The starting design is a 63-residue minibinder whose first helix lies among the helices of its target, bacteriohemerythrin, while the second rests against the target's N-terminal region.

Target: MFVWKDEFELGIDKIDNEHRKLFEIANKGYELLKNEFYVDKYDKIMDIIVELKEYAEFHFSEEEDYLASIGYKKLFTHKLEHDSFIKKVESFNIKEIDYDQDKYIQEMLDFVVTWIKEHILEKDREYID

Starting design: MSLEKILKIIVIAFMLITAADVLAYKLAKKAEGGGDDDDELDEDIKRIQRNMKKMRKELEKIA

Predicted complex (target, then binder):
Amino acid sequence: MFVWKDEFELGIDKIDNEHRKLFEIANKGYELLKNEFYVDKYDKIMDIIVELKEYAEFHFSEEEDYLASIGYKKLFTHKLEHDSFIKKVESFNIKEIDYDQDKYIQEMLDFVVTWIKEHILEKDREYID
Amino acid sequence: MSLEKILKIIVIAFMLITAADVLAYKLAKKAEGGGDDDDELDEDIKRIQRNMKKMRKELEKIA
């Protein structure tokens, strides 16, 4: 279960509330995974991933509108990052796994972890240092 | 379970992307303002940077 922590707050009420909503959606997925009685558990988790993606699209759209309204000069760069994240989440398709779901899920995790390291963690270092 | 890790990665990665967006904006405002007048902006920047470091540590635990 994802527990909201103070370290996730950015200090902007609208953004922090929308991030809390993402935690609520993700926690629906945790509850589904704990319920061993679901026959099509993986299909239900894919529905949750789609819901996360759709809410993230909504959030990024609002952020992009805000940045445009104040003339932020690097808006296009951030939009590219947003689109890349959405496209990566859309690449999760475990519904069509025939016989080795655990291996396929592990491969997806490895691809996502590699993408995170190369595109998010490396890129963010300039902001933190 | 790996599905739980995928959900956690998606949420934390999203928060890191948004935090970087906000931080980049605040850093640009600081550079334009120069100034002696924005302790609140400086504290915001430091807090976001500290929180991003913690979010990165959470991702590294999963990886």

Helix 1 meets mostly hydrophobic side chains until binder Thr18 and Asp21 reach a cluster of target histidines and glutamates. All structures and binding effects here are model predictions, and experiments might show otherwise. Each trial mutates the template, the best design so far.

Binder Asp21 hydrogen-bonds to target His78 and His82 near Glu63 and Glu81, while binder Arg56 grazes target Ile120 and binder Glu58 pairs with target Lys5. How should the D21S, R56V, E58D variant rank against the template?

Level in predicted binding, so the template stays. Ser21 keeps both histidine bonds and adds one to target Glu63. Asp58 keeps its salt bridge but approaches target Glu7, so charge repulsion may be relieved in one place and introduced in another.

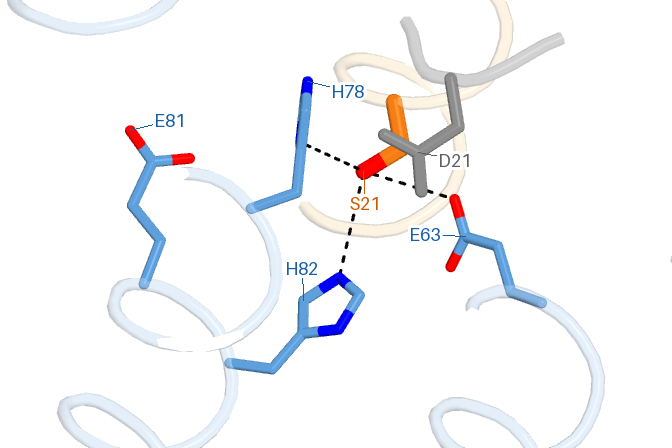
D21S beside target Glu63, His78, Glu81 and His82, with the old side chain gray, the new one orange and target residues blue. The close-ups each come from a single predicted structure, whose polar contacts are dashed; the text goes by what most predictions agree on, which may be fewer bonds.

Binder Gln49 and Lys53, on helix 2, make no lasting target contact. Is Q49Y with K53F a neutral change for binding?

No, it is predicted to be severely detrimental, and is dropped. The variant cannot be placed reliably on the target, so contacts do not explain the loss.

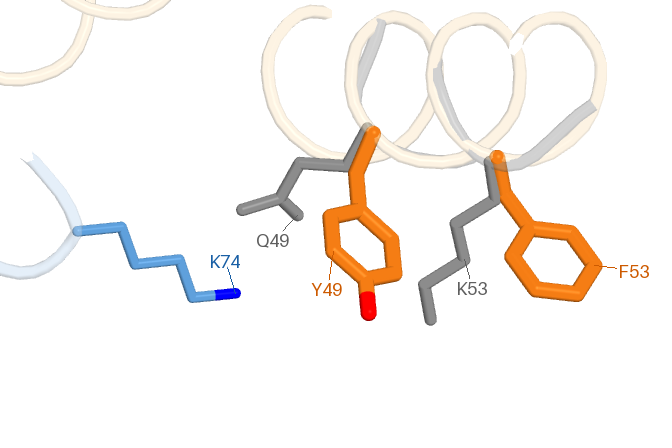
Q49Y and K53F with target Lys74, the old binder overlaid on the new pose.

Binder Val22 rests on target Ile12, while binder Ala24 and Ala28 only skim the surface around target Tyr72. Do V22I, A24E and A28E help or hurt binding?

They help in the model, and all three enter the template. Ile22 keeps the same partner, Glu24 hydrogen-bonds to target Tyr72 and His78, and Glu28 forms a salt bridge with target Lys74. The glutamates plausibly reach polar partners that alanine cannot, though no mutation is tested alone.

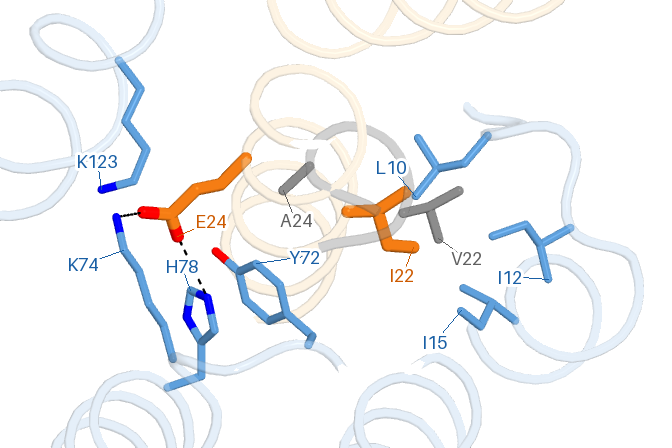
A24E and V22I with target Ile12, Tyr72, His78 and Lys123.

Binder Leu3 touches target Leu33, Tyr42 and Gln101, and binder Asp21 still bonds to both histidines. Would L3I with D21Q give a stronger or weaker binder?

Weaker, by prediction, so neither is kept. Ile3 finds target Leu33, Ile45 and Ile105. Gln21 bonds to target Glu81 and His82 but no longer to His78, so its longer side chain may fit this cluster less well.

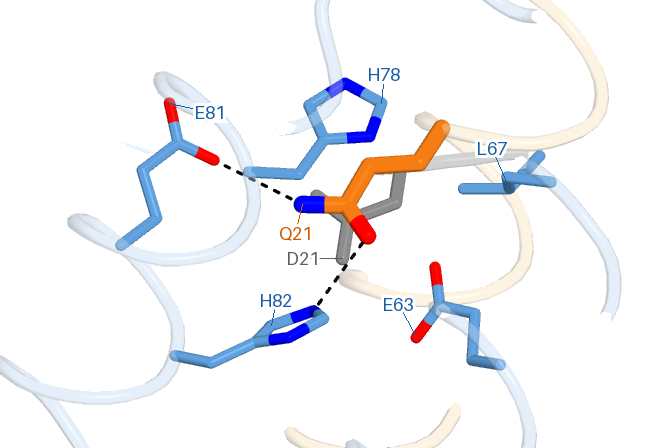
D21Q among target Glu63, His78, Glu81 and His82.

Binder Lys8 touches target Phe2, binder Ile10 meets target Val89 and Phe92, and binder Phe14 lies against target Ala56, Phe60, Ile86 and Val89. Would K8Q, I10L and F14I count as affinity-maturing?

Yes, computed affinity improves, and this becomes the template. Gln8 stays on target Phe2, Leu10 shifts to target Ile49 and Leu52, and Ile14 fits among target Leu22, Ala56, Phe60 and Phe85. Together they may seat the helix better in this hydrophobic stretch.

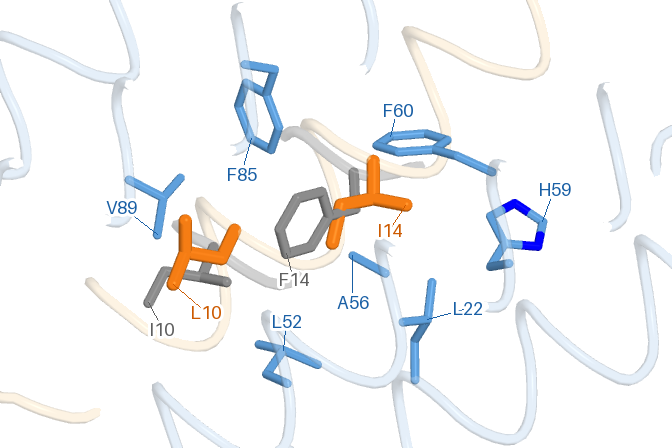
F14I and I10L with target Leu22, Leu52, Phe60 and Phe85.

Binder Ile14 now occupies that pocket, with binder Glu4 on target Tyr30 and binder Tyr25 on target Ile70 and Tyr72. Are E4Y, I14V and Y25F likely to strengthen binding?

No, they are predicted to be neutral, and the template stands. Tyr4 adds a hydrogen bond to the backbone of target Phe2, Val14 still reaches target Leu22 and Phe60, and Phe25 keeps both partners. Similar packing probably explains the similar result.

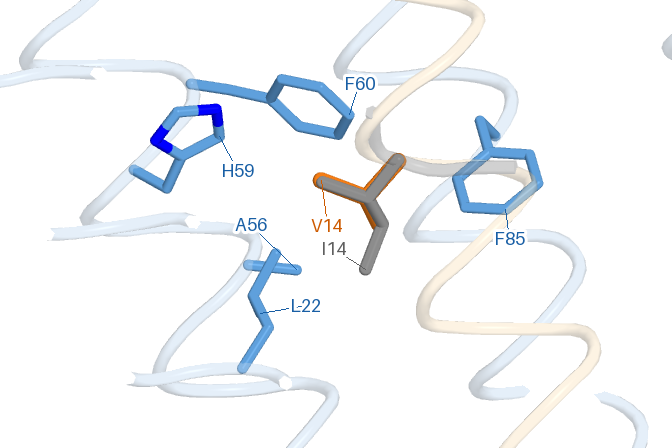
I14V with target Leu22, His59 and Phe60.

Binder Gln8 touches target Phe2, Ile14 sits in its pocket, and binder Lys61 has no regular partner. Where should the Q8L, I14F, K61E variant rank?

Level with the template in modelled binding, so it is set aside. Leu8 keeps its neighbor, Phe14 adds target Leu52, and Glu61 remains free. The pocket seems able to hold either a ring or a branched chain.

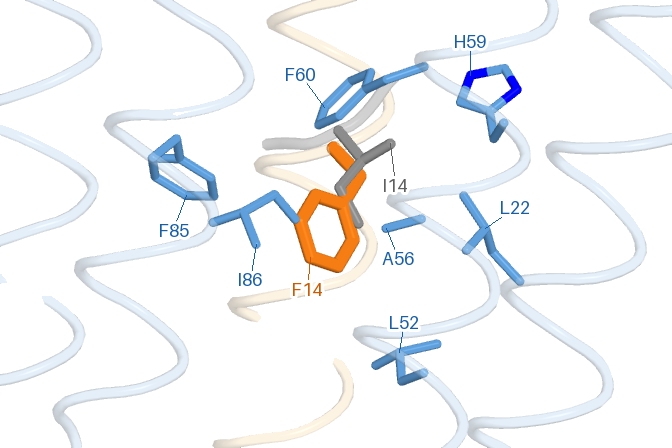
I14F with target Leu22, Leu52, Phe60 and Phe85.

Binder Thr18 hydrogen-bonds to target His59 and Glu63, binder Glu24 bonds to target His78, and binder Tyr25 lies on target Ile70 and Tyr72. Are T18L, E24L and Y25W neutral together?

No, predicted binding falls sharply, and they are discarded. Leu18 meets target Phe60 and Leu24 meets target His78 and Lys123, but neither side chain can hydrogen-bond, and Trp25 makes only glancing contact. Leaving polar target groups without partners is a likely cost, alongside the lost aromatic packing.

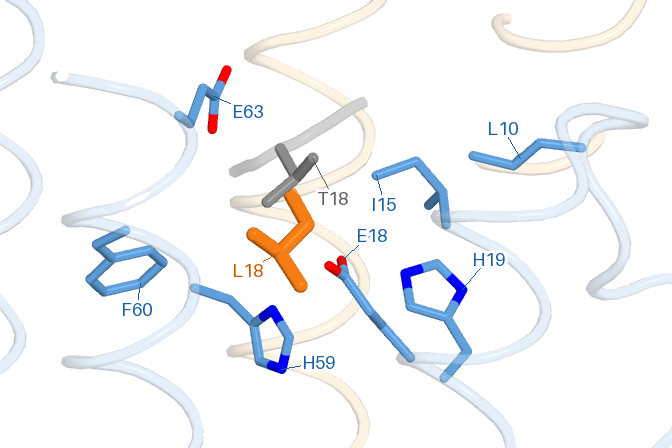
T18L with target His19, His59, Phe60 and Glu63.

Binder Leu3 contacts target Leu33, Tyr42, Ile45 and Ile105, and binder Met15 spans target Phe8, His19 and Phe23. Does L3F with M15T help or hurt?

Neither, according to the prediction, and the template is unchanged. Phe3 reaches target Ile48 and Ile49, while Thr15 retains only target His19. A gain may offset a loss, or both positions may simply be tolerant.

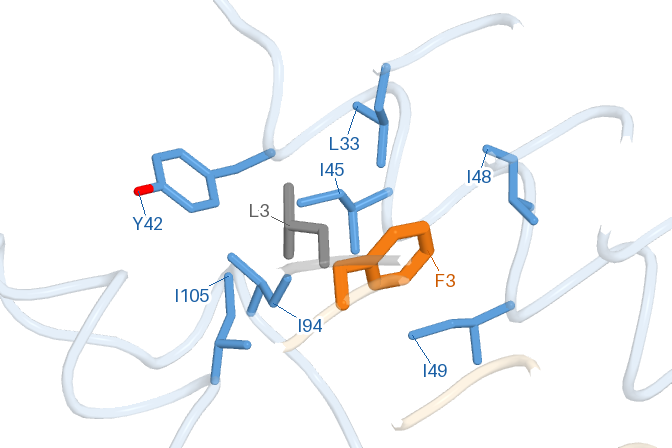
L3F with target Leu33, Ile45, Ile48 and Ile49.

Binder Ile14 and Met15 lie against target aromatics, including Phe60 and Phe23, while binder Glu43 has no stable contact. Would I14A, M15P and E43A make a stronger or weaker binder?

Slightly weaker in the model, so they are left behind. Ala14 hardly reaches the pocket walls, Pro15 touches only target His19, and Ala43 stays unengaged. Thinner packing and proline's strain on a helix could both contribute.

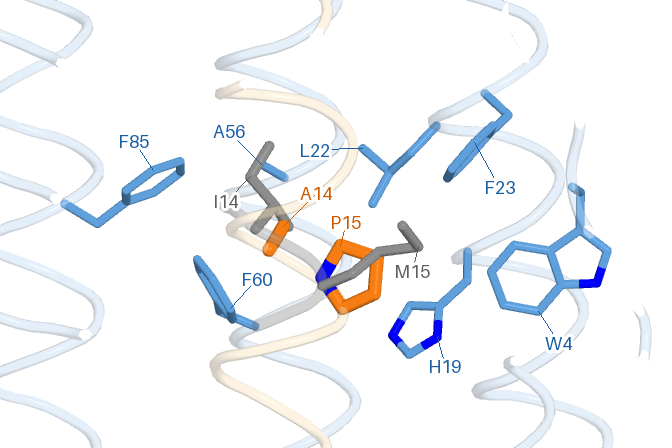
M15P and I14A with target His19, Leu22, Phe23 and Phe60.

Beyond Ile14 in its pocket, binder Leu27 leans on target Tyr127, whose backbone bonds to binder Gln49. Would I14F, L27K and Q49K mature affinity?

No, computed affinity stays flat, and the template holds. Phe14 adds target Ile86, Lys27 pairs with target Asp124 and Glu126, and Lys49 also pairs with that glutamate. These salt bridges may barely repay the cost of shedding water.

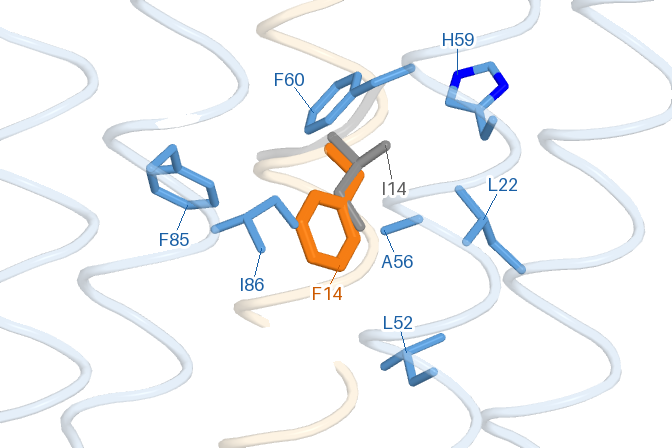
I14F with target Phe60, Phe85 and Ile86.

Binder Ile14 and Met15 hold their largely hydrophobic sites, and binder Glu28 pairs with target Lys74. Are I14F, M15I and E28A likely to strengthen binding?

No, the expected effect is neutral, and none is adopted. Phe14 again fills the pocket and Ile15 keeps methionine's partners. Ala28 loses the salt bridge, but binder Glu24 gains one with target Lys123, which may compensate.

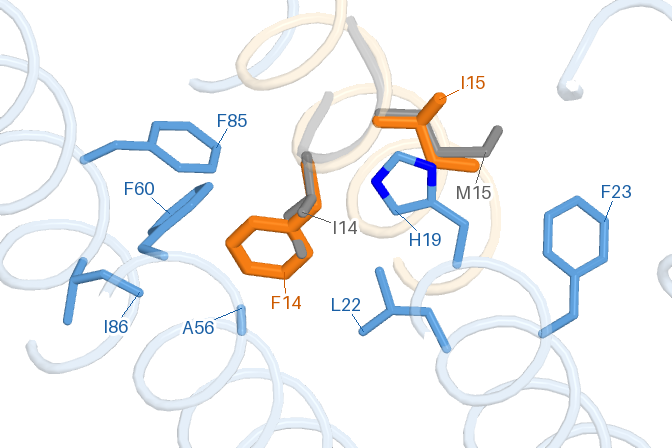
I14F and M15I with target His19, Phe23, Phe60 and Phe85.

Binder Gln8 touches target Phe2, binder Met15 covers target Phe8, His19 and Phe23, and binder Glu24 bonds to target His78. How should the Q8K, M15I, E24G variant rank?

Below the template in predicted binding, so it goes no further. Lys8 keeps its contact, Ile15 loses target Phe8, and Gly24 gives up the hydrogen bond. Since Lys8 and Ile15 were tolerated in earlier designs, suspicion falls on glycine, which also destabilizes helices, though its effect is not isolated.

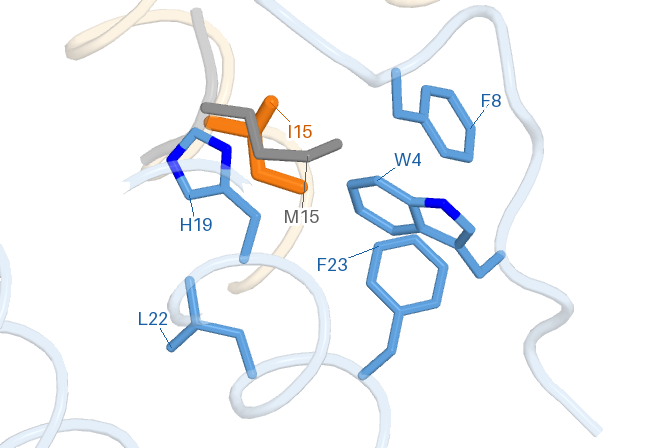
M15I with target Phe8, His19 and Phe23.

Binder Val11 nestles among target Phe2, Leu22, Phe23 and Leu52, and binder Arg56 touches target Leu121. Is V11I with R56N neutral for binding?

No, it is predicted to be slightly beneficial, and both join the template. Ile11 keeps those neighbors and adds target Ala26, while Asn56 has no lasting contact. The extra carbon at position 11 may fill a small gap.

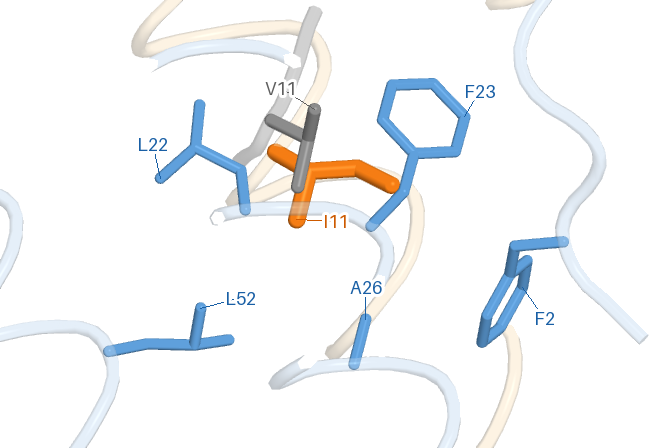
V11I with target Phe2, Leu22, Phe23, Ala26 and Leu52.

Binder Ile11 now occupies that site, binder Ile22 rests on target Ile12, and binder Lys46 lacks a steady partner. Would I11F, I22F and K46M give a stronger or weaker binder?

Weaker, as computed, and the template remains. Phe11 gains target Trp4 but loses Ala26 and Leu52. Phe22 spreads onto target Ile15, Glu63, Tyr66 and Leu67, and Met46 stays free. The rings may be too bulky for the helix to settle, despite their new contacts.

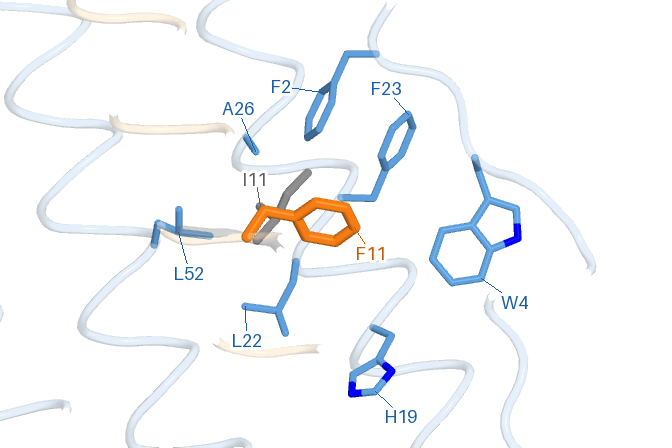
I11F with target Trp4, Phe23, Ala26 and Leu52.

The best design comes from trial 14 and carries K8Q, I10L, V11I, F14I, V22I, A24E, A28E and R56N. It is predicted to bind far better than the start, with moderate confidence in its interface.

Final design: MSLEKILQILIIAIMLITAADILEYKLEKKAEGGGDDDDELDEDIKRIQRNMKKMNKELEKIA

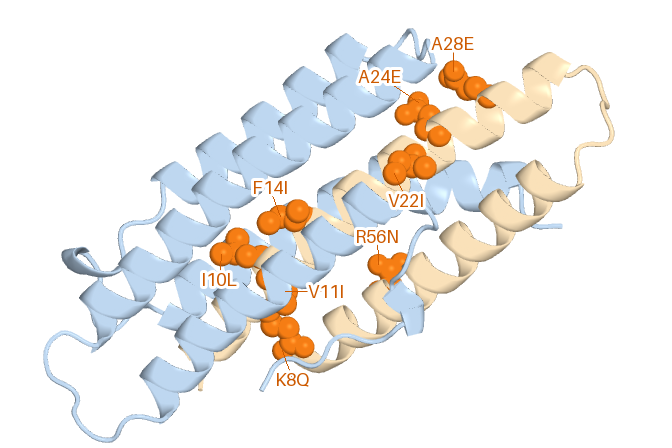
The final complex, with the target pale blue, the binder pale orange and mutated side chains as orange spheres.

The predictions favor a first helix that follows the target's changing chemistry. Binder positions 3, 7, 10, 11, 14 and 15 carry the hydrophobic packing, with leucine at 10 and isoleucine at 11 in the best combination. Position 14 accepts valine, isoleucine or phenylalanine. Farther along, the model prefers short hydrogen-bonding side chains at 18 and 21 for the target's histidines, and glutamate at 24 near target Tyr72, His78 and the lysines. Isoleucine suits binder position 22 and tyrosine or phenylalanine suits 25, while Glu28 appears dispensable.

The things to avoid are inferred from combined mutations: losing the polar groups at binder positions 18 and 24, glutamine at 21, larger rings at 11, 22 and 25, alanine at 14 with proline at 15, and aromatics at 49 and 53. Extra contacts or salt bridges alone do not reliably improve predicted binding.